Side-chain swaps in a nanobody against a four helix bundle protein

The target is a bacterial four helix bundle protein: MTEKELFIKNFKNRTKKFAVDIIALCDSLKESKATPVVTYQLIKSSSSTGANYRAACRARSKSEFFSKICIVVEEADESEYWLEIINDANLSNNKEELSRLTQEANEITKIMAKAKNSTYGK

The starting nanobody, numbered sequentially along its chain: QVQLQESGGGLVQAGGSLRLSCAASGTTISNYIMGWYRQAPGKERELVAGITTDGDSDYADSVKSRFTISRDNAKNTVYLQMNSLKPEDTAVYYCAALKYDDYSFKYWGQGTQVTVSS

Predicted complex (target, then binder):
């Protein structure tokens, strides 16, 4: 086993857990006209984050890897946005979990942005 | 900053067991991938066991089924249980923590000597 393989194993699990935790958060949101719309978008983007990371790990070329990682960055960043909307619109009673997941989305974005930027570098 | 301190090394007869501990300070290890490396004289340092943040482990083929890595986030500590030890396991063992934004381990312990006599 290599350090890269260990990181990939960890990050696949981390992005999957992120999506599952988002689903749990969404199930706990206050009822409102906004909640169904935000829930749909957030679950979609958070699930897509992990799915596209898995696809990036199966990439057949550097170009395909870069394309998939760009999508991971975009979907993670979009997930952070919807979490901010949940906060600013006061849709969650679970402020600690909301804050944790918002930070997690930000960290996933940063980690994948670094992977994106290093793909054609050294 | 992050400091890692290994303990539990020593001299043991072939077939014996040792448990290594790695106590961390300066951060919580719950957000780090943790690994155990070893370096025998004249050889390159090799990764022998790793554990993900959520507790999934992986091992080098040479130690698989004999070594078990575990973590206790409450004690901020990582363990390596080494069973059925062989003379070939003689090395300095290092604990390491992997930074999220880097594919290489960033923090290293000082190492603990394990010597397996025949």
């Amino acid at each position: 086993m290599t350090e890269k393989e260990l990181f990939i194993k960890n990050f696949k699990n981390r992005t999957k857990k992120f999506a599952v935790d988002i689903i749990a958060l969404c199930d706990s949101l206050k009822e409102s006209k906004a909640t169904p719309v935000v829930t749909y978008q957030l679950i979609k983007s958070s699930s897509s984050t992990g799915a596209n990371y898995r696809a990036a790990c199966r990439a057949r070329s550097k170009s395909e890897f870069f394309s998939k990682i760009c999508i991971v960055v975009e979907e993670a960043d979009e997930s952070e946005y919807w979490l901010e909307i949940i906060n600013d619109a006061n849709l969650s009673n679970n402020k600690e979990e909301l804050s944790r997941l918002t930070q997690e989305a930000n960290e996933i974005t940063k980690i994948m942005a670094k992977a994106k930027n290093s793909t054609y570098g050294k | 900053q992050v400091q890692l301190q290994e303990s539990g090394g020593g001299l043991v007869q072939a077939g014996g067991s040792l448990r290594l501990s790695c106590a961390a300070s300066g951060t919580t290890i719950s957000n780090y991938i943790m690994g155990w490396y070893r370096q025998a004289p004249g050889k390159e340092r090799e990764l022998v066991a790793g554990i993900t943040t959520d507790g999934d482990s992986d091992y080098a083929d040479s130690v698989k089924s004999r070594f078990t890595i575990s973590r206790d986030n409450a004690k901020n500590t990582v363990y390596l249980q080494m069973n059925s030890l062989k003379p070939e396991d003689t090395a300095v063992y290092y604990c390491a923590a992997l930074k999220y934004d880097d594919y290489s381990f960033k923090y290293w312990g000082q190492g603990t000597q394990v010597t397996v006599s025949s």

Nothing here is measured: the structures are computed, and every verdict on binding comes from a prediction about the interface.

According to the prediction, the variant with alanine in place of Gly50 binds far worse than its parent, the starting design. Gly50, in the nanobody's CDR2 loop, grazes the target's Met1 and Leu6. With alanine, no reliable complex emerges, which suggests too little room for even a methyl group. Glycine stays.

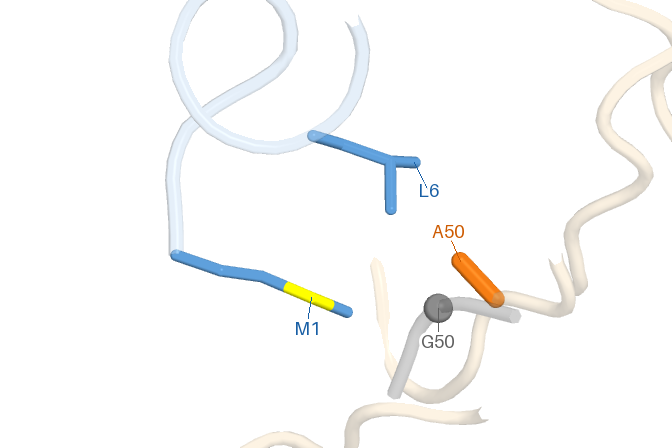
Alanine in place of Gly50 near target Met1 and Leu6, with the old residue gray, the new one orange and the target blue. Here and below, any dashes link polar atoms that lie close in one sampled model; the text goes by what most predictions agree on, which may be fewer bonds.

For tyrosine in place of Asp56, also in CDR2, predicted binding is steady. Aspartate lies against the target's Lys9 and hydrogen-bonds to its Asn13. Tyrosine keeps only the Lys9 contact, so the bond seems dispensable, or the ring makes up for it. The parent is unchanged.

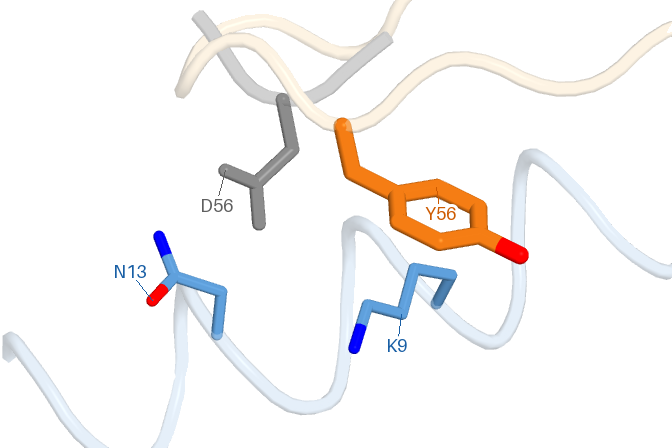
Tyrosine in place of Asp56, with target Lys9 and Asn13.

Isoleucine in place of Ser57 with threonine in place of Asp101 is worth a look, because the pair sharply impairs predicted binding. In the parent, Ser57 in CDR2 makes a backbone hydrogen bond to target Lys9, while Asp101 in CDR3 holds target Lys114 by a salt bridge and a backbone hydrogen bond. The variant cannot be placed with confidence, and either swap could be responsible. Both are dropped.

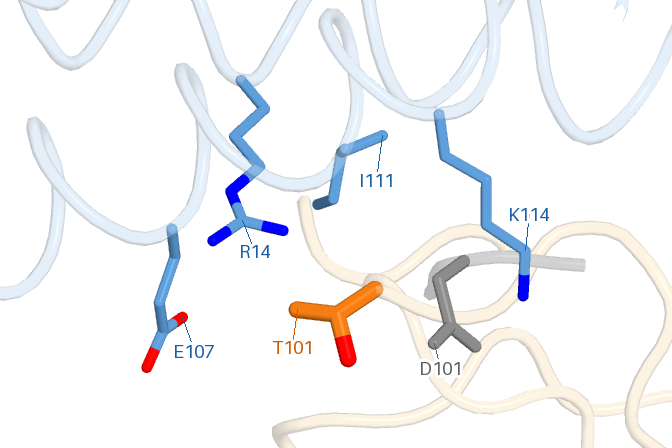
Threonine in place of Asp101, laid onto the parent's pose, with target Arg14, Glu107, Ile111 and Lys114.

Think of serine in place of Leu98 with asparagine in place of Ser104, both in CDR3, as a neutral change to predicted binding. Leucine rests against the target's Phe7, a contact the small, polar serine loses, and neither residue at nanobody position 104 touches the target consistently. The contacts do not explain why the loss is tolerated. Neither swap is kept.

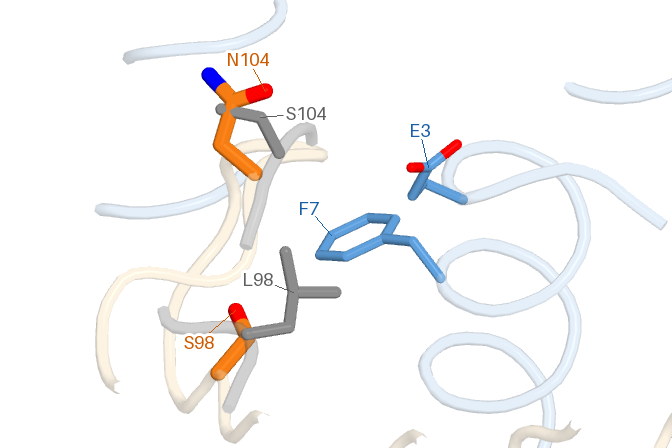
Serine in place of Leu98 and asparagine in place of Ser104, with target Glu3 and Phe7.

The variant with leucine in place of Asp54 and tryptophan in place of Tyr100 is predicted to bind about as well as the parent. In CDR2, leucine keeps aspartate's contact with target Asn13 and adds Lys17. In CDR3, tryptophan keeps tyrosine's contact with target Ile111 but loses Arg14. Gain and loss may cancel, and the parent stands.

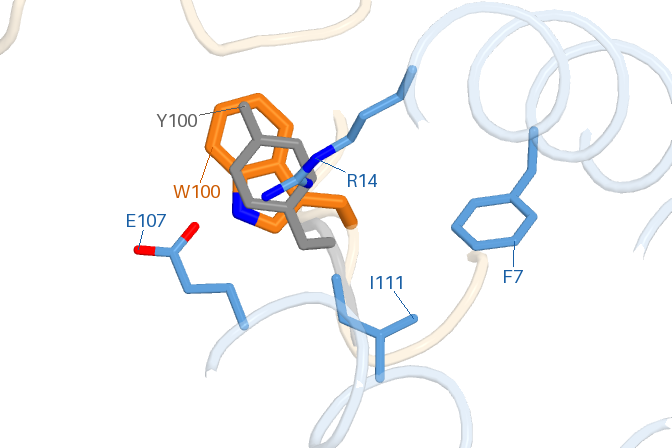
Tryptophan in place of Tyr100, with target Phe7, Arg14, Glu107 and Ile111.

For tyrosine in place of Ile33, computed binding is much lower. This CDR1 isoleucine nestles against Leu6, Phe7 and Asn10 on a target helix. The tyrosine variant has no dependable pose, probably because a large, rigid ring cannot fit the same space. Isoleucine stays.

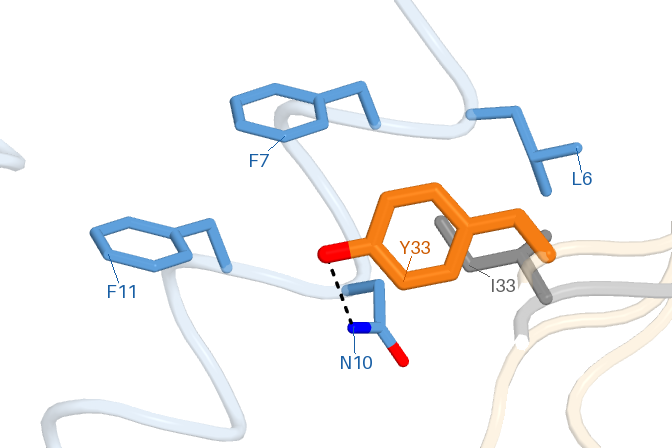
Tyrosine in place of Ile33, with target Leu6, Phe7, Asn10 and Phe11.

Methionine in place of Leu98 with asparagine in place of Ser104 deserves a look, because it improves predicted binding. Methionine keeps leucine's contact with target Phe7 and also reaches Glu3. Asn104 now brushes that glutamate, and the nanobody's Phe105 gains contact with target Leu6. This variant differs from the neutral Ser98 variant only at position 98, which points to the long, flexible methionine, though asparagine may assist. Both swaps enter the new parent.

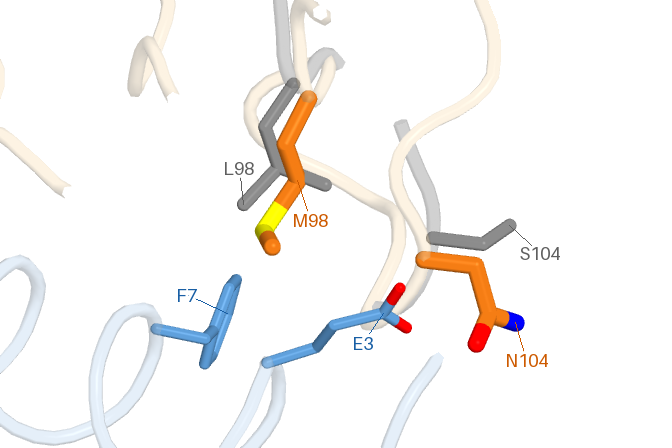
Methionine in place of Leu98 and asparagine in place of Ser104, with target Glu3 and Phe7.

Think of tyrosine in place of Asp56, now on this parent, as neutral for predicted binding. Again it keeps target Lys9 and gives up the hydrogen bond to Asn13, and the nanobody's Thr52 also slips away from Lys9. Position 56 appears to accept either residue, and aspartate is retained.

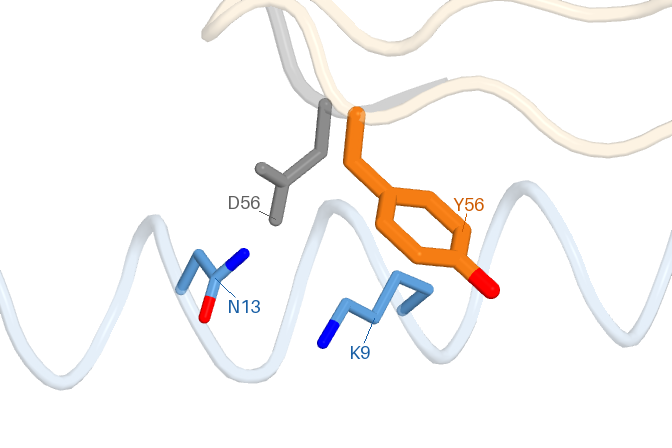
Tyrosine in place of Asp56 on the new parent, with target Lys9 and Asn13.

According to the prediction, the variant with methionine in place of Ile33 and asparagine in place of Asp102 binds worse than the parent. Here Ile33 meets target Leu6 and Asn10, and methionine adds Phe7. In CDR3, Asp102 skims target Phe7 and Lys114, while asparagine skims only the lysine. A poorer fit at 33 or the lost charge at 102 could be the cost. Both are discarded.

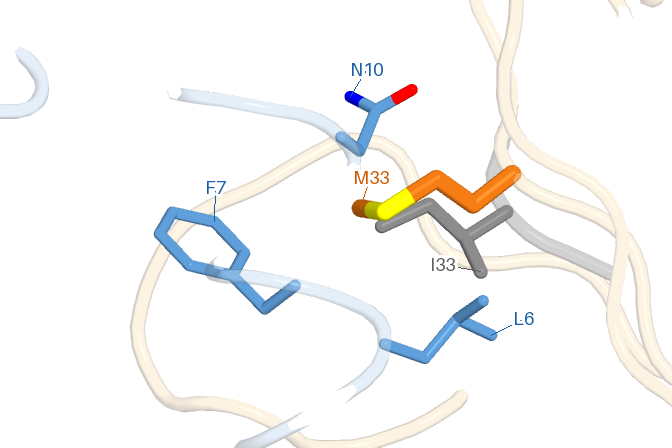
Methionine in place of Ile33, with target Leu6, Phe7 and Asn10.

For valine in place of Asp54 with tyrosine in place of Asp101, predicted binding is far lower. Valine keeps aspartate's faint contacts with target Asn10 and Asn13 and adds one with Lys17. Asp101 now lies against target Ile111, and tyrosine meets both Ile111 and Lys114. These contacts do not explain the fall, though removing negative charges near lysines may contribute. The parent stands.

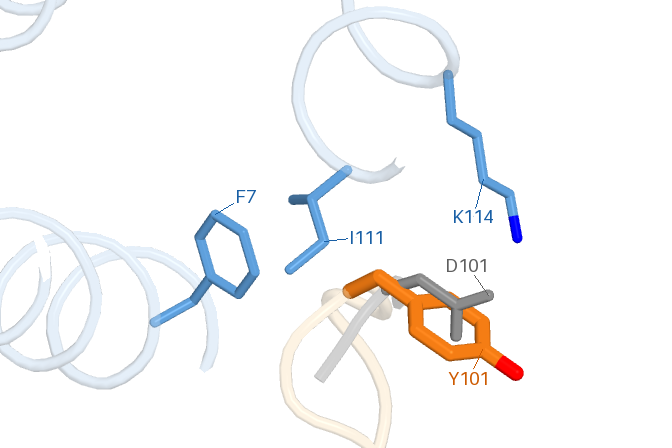
Tyrosine in place of Asp101, with target Phe7, Ile111 and Lys114.

Glutamine in place of Gly50 with valine in place of Asp58 merits attention, because it severely weakens modelled binding. In the parent, Gly50 sits close to target Met1 and Leu6, and Asp58 in CDR2 touches Met1. The variant yields no trustworthy complex. The earlier alanine result makes crowding at 50 the likely cause, although valine is not cleared. Neither is kept.

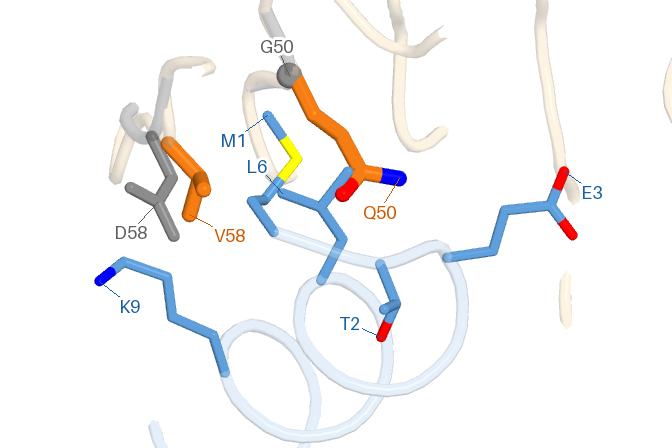
Glutamine in place of Gly50 and valine in place of Asp58, laid onto the parent's pose, with target Met1, Thr2, Glu3, Leu6 and Lys9.

Think of tryptophan in place of Tyr100 with asparagine in place of Asp101 as leaving predicted binding level. Both old residues touch target Ile111. Tryptophan extends to Arg14 and Glu107, while asparagine trades Ile111 for a backbone hydrogen bond to Lys114. The nanobody's Tyr103 and Phe105 gain hydrogen bonds too. Extra contacts evidently need not mean a better design, and the parent is retained.

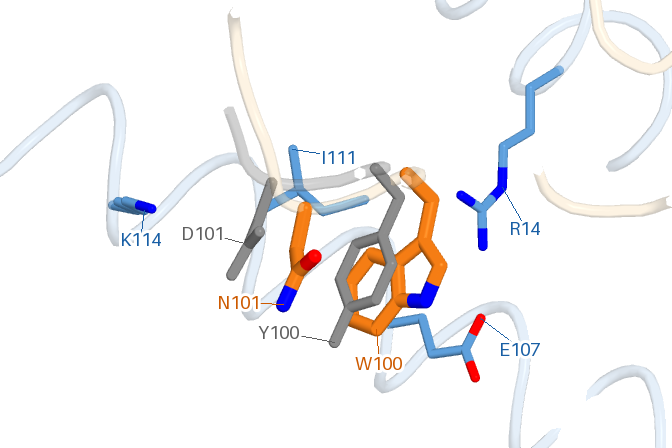
Tryptophan in place of Tyr100 and asparagine in place of Asp101, with target Arg14, Glu107, Ile111 and Lys114.

The variant with arginine in place of Tyr100 is predicted to bind better than the parent. Tyrosine leans on target Ile111, whereas arginine forms salt bridges with the target's Glu104 and Glu107. It also lies against target Arg14, but the glutamates apparently outweigh that like charge. The nanobody's Phe105 gains a backbone hydrogen bond to target Glu3. This variant becomes the parent.

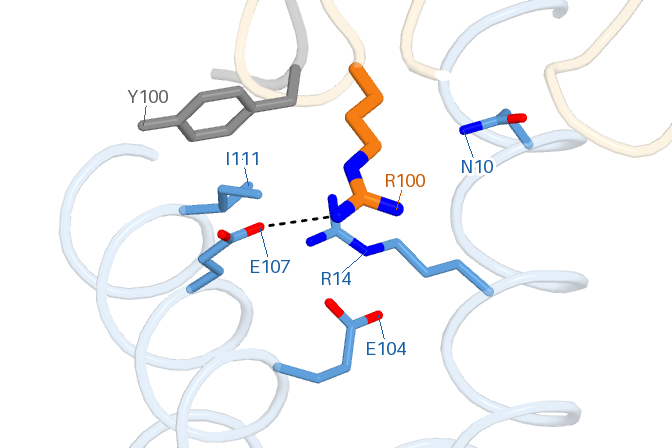
Arginine in place of Tyr100, with target Asn10, Arg14, Glu104, Glu107 and Ile111.

For histidine in place of Thr53 with glycine in place of Met98, expected binding is much lower. Thr53 in CDR2 hydrogen-bonds to target Asn10 through both backbone and side chain, and Met98 covers target Phe7. No credible pose remains. Histidine may disrupt those bonds, and glycine may leave a gap or loosen CDR3. Both are dropped.

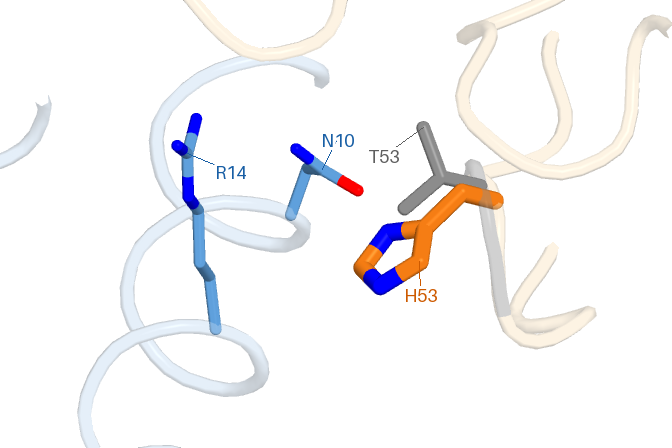
Histidine in place of Thr53, with target Asn10 and Arg14.

Isoleucine in place of Asp102 is worth a look, because it impairs predicted binding. Aspartate lightly touches target Phe7 and Lys114, and isoleucine keeps only Phe7. The nanobody's Leu47 gains contact with target Glu3, but Phe105 loses its hydrogen bond there. This position at the interface's edge may prefer a polar side chain. The parent stands.

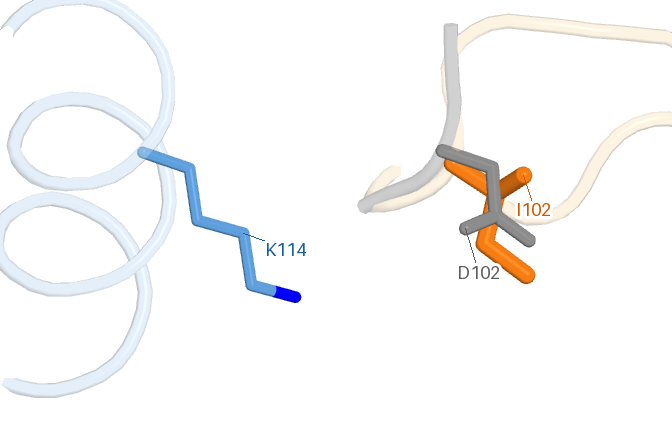
Isoleucine in place of Asp102, with target Lys114.

Think of proline in place of Ile33 with arginine in place of Asp58 as a downgrade to predicted binding. Proline keeps the contacts with target Leu6 and Asn10. Arginine keeps target Met1 but loses Lys9, plausibly through charge repulsion. Despite new contacts elsewhere, the nanobody's Arg100 leaves target Arg14 and Phe105 loses its bond to Glu3. Neither swap can be singled out, and neither is kept.

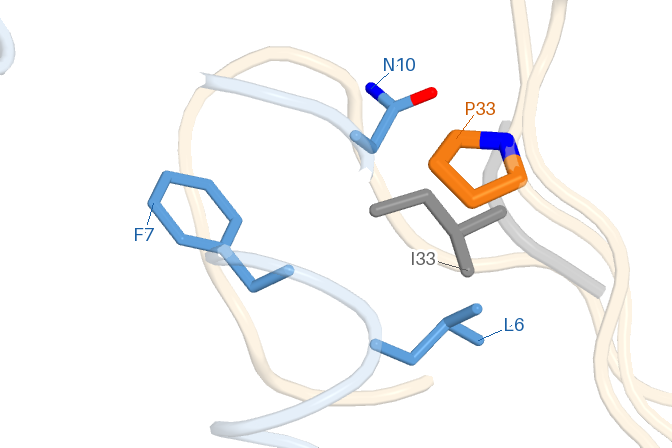
Proline in place of Ile33, with target Leu6, Phe7 and Asn10.

According to the prediction, the variant with phenylalanine in place of Asp58 and asparagine in place of Met98 binds worse than the parent. Phenylalanine adds target Leu6 to aspartate's contacts with Met1 and Lys9. Asparagine loses methionine's hold on target Phe7, and the nanobody's Phe105 again loses its hydrogen bond. Those losses may outweigh the gain, though phenylalanine itself could be unhelpful. Both are discarded.

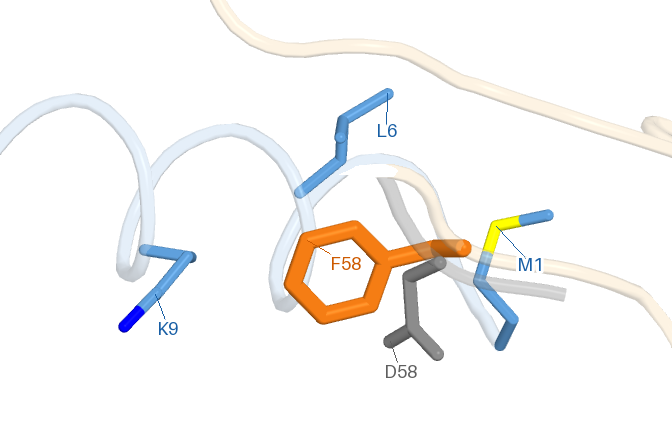
Phenylalanine in place of Asp58, with target Met1, Leu6 and Lys9.

For glutamine in place of Asp102 with proline in place of Tyr103, predicted binding is higher. Tyrosine touches target Phe7 and Lys114 and hydrogen-bonds to the backbone of Ile111. Proline keeps only Phe7, which glutamine also grazes, having left Lys114. The nanobody's Ile33 regains Phe7. Proline may stiffen CDR3 in a useful shape, but the contacts offer no clear explanation and neither swap is tested alone. Both go into the new parent.

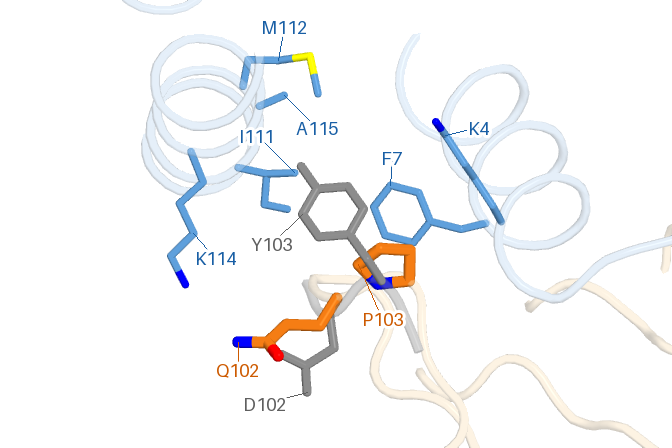
Glutamine in place of Asp102 and proline in place of Tyr103, with target Lys4, Phe7, Ile111, Met112, Lys114 and Ala115.

Tyrosine in place of Arg100 repays attention, because it lowers predicted binding. The ring returns to target Ile111, giving up the Arg14 contact and the salt bridges to target Glu104 and Glu107. A new salt bridge from the nanobody's Asp56 to target Lys9 does not compensate. The reversal supports charge pairing as arginine's advantage, and arginine stays.

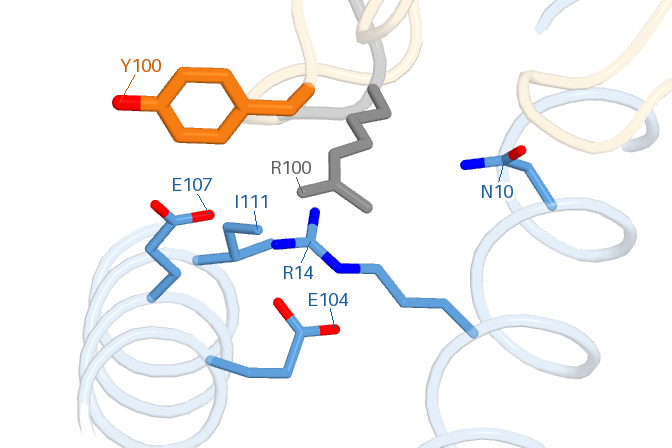
Tyrosine in place of Arg100, with target Asn10, Arg14, Glu104, Glu107 and Ile111.

The best design overall carries Met98, Arg100, Gln102, Pro103 and Asn104, all in CDR3. Its complex is confidently modelled, and it is predicted to bind far better than the starting nanobody.

Its sequence is: QVQLQESGGGLVQAGGSLRLSCAASGTTISNYIMGWYRQAPGKERELVAGITTDGDSDYADSVKSRFTISRDNAKNTVYLQMNSLKPEDTAVYYCAAMKRDQPNFKYWGQGTQVTVSS

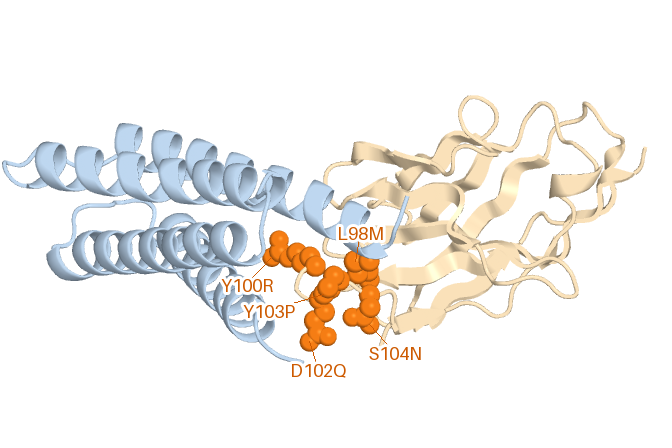
The whole final complex, with the target pale blue, the nanobody pale orange and the side chains that differ from the start as orange spheres.

The predictions favor a binder that covers the target's Leu6 and Phe7 with well-fitting nonpolar side chains, here Ile33, Met98, Pro103 and Phe105. They favor arginine over an aromatic ring at nanobody position 100, facing the target's Glu104 and Glu107. The best design also keeps the small, polar Thr53 bonded to target Asn10 and Asp58 beside target Met1 and Lys9, although these are only ever swapped alongside other residues.

The predictions argue against adding a side chain at nanobody position 50, a bulky ring at 33 or isoleucine at 102, where glutamine works in company with Pro103. Position 56 is more forgiving. Throughout, they favor close fit and complementary charge over simply making more contacts.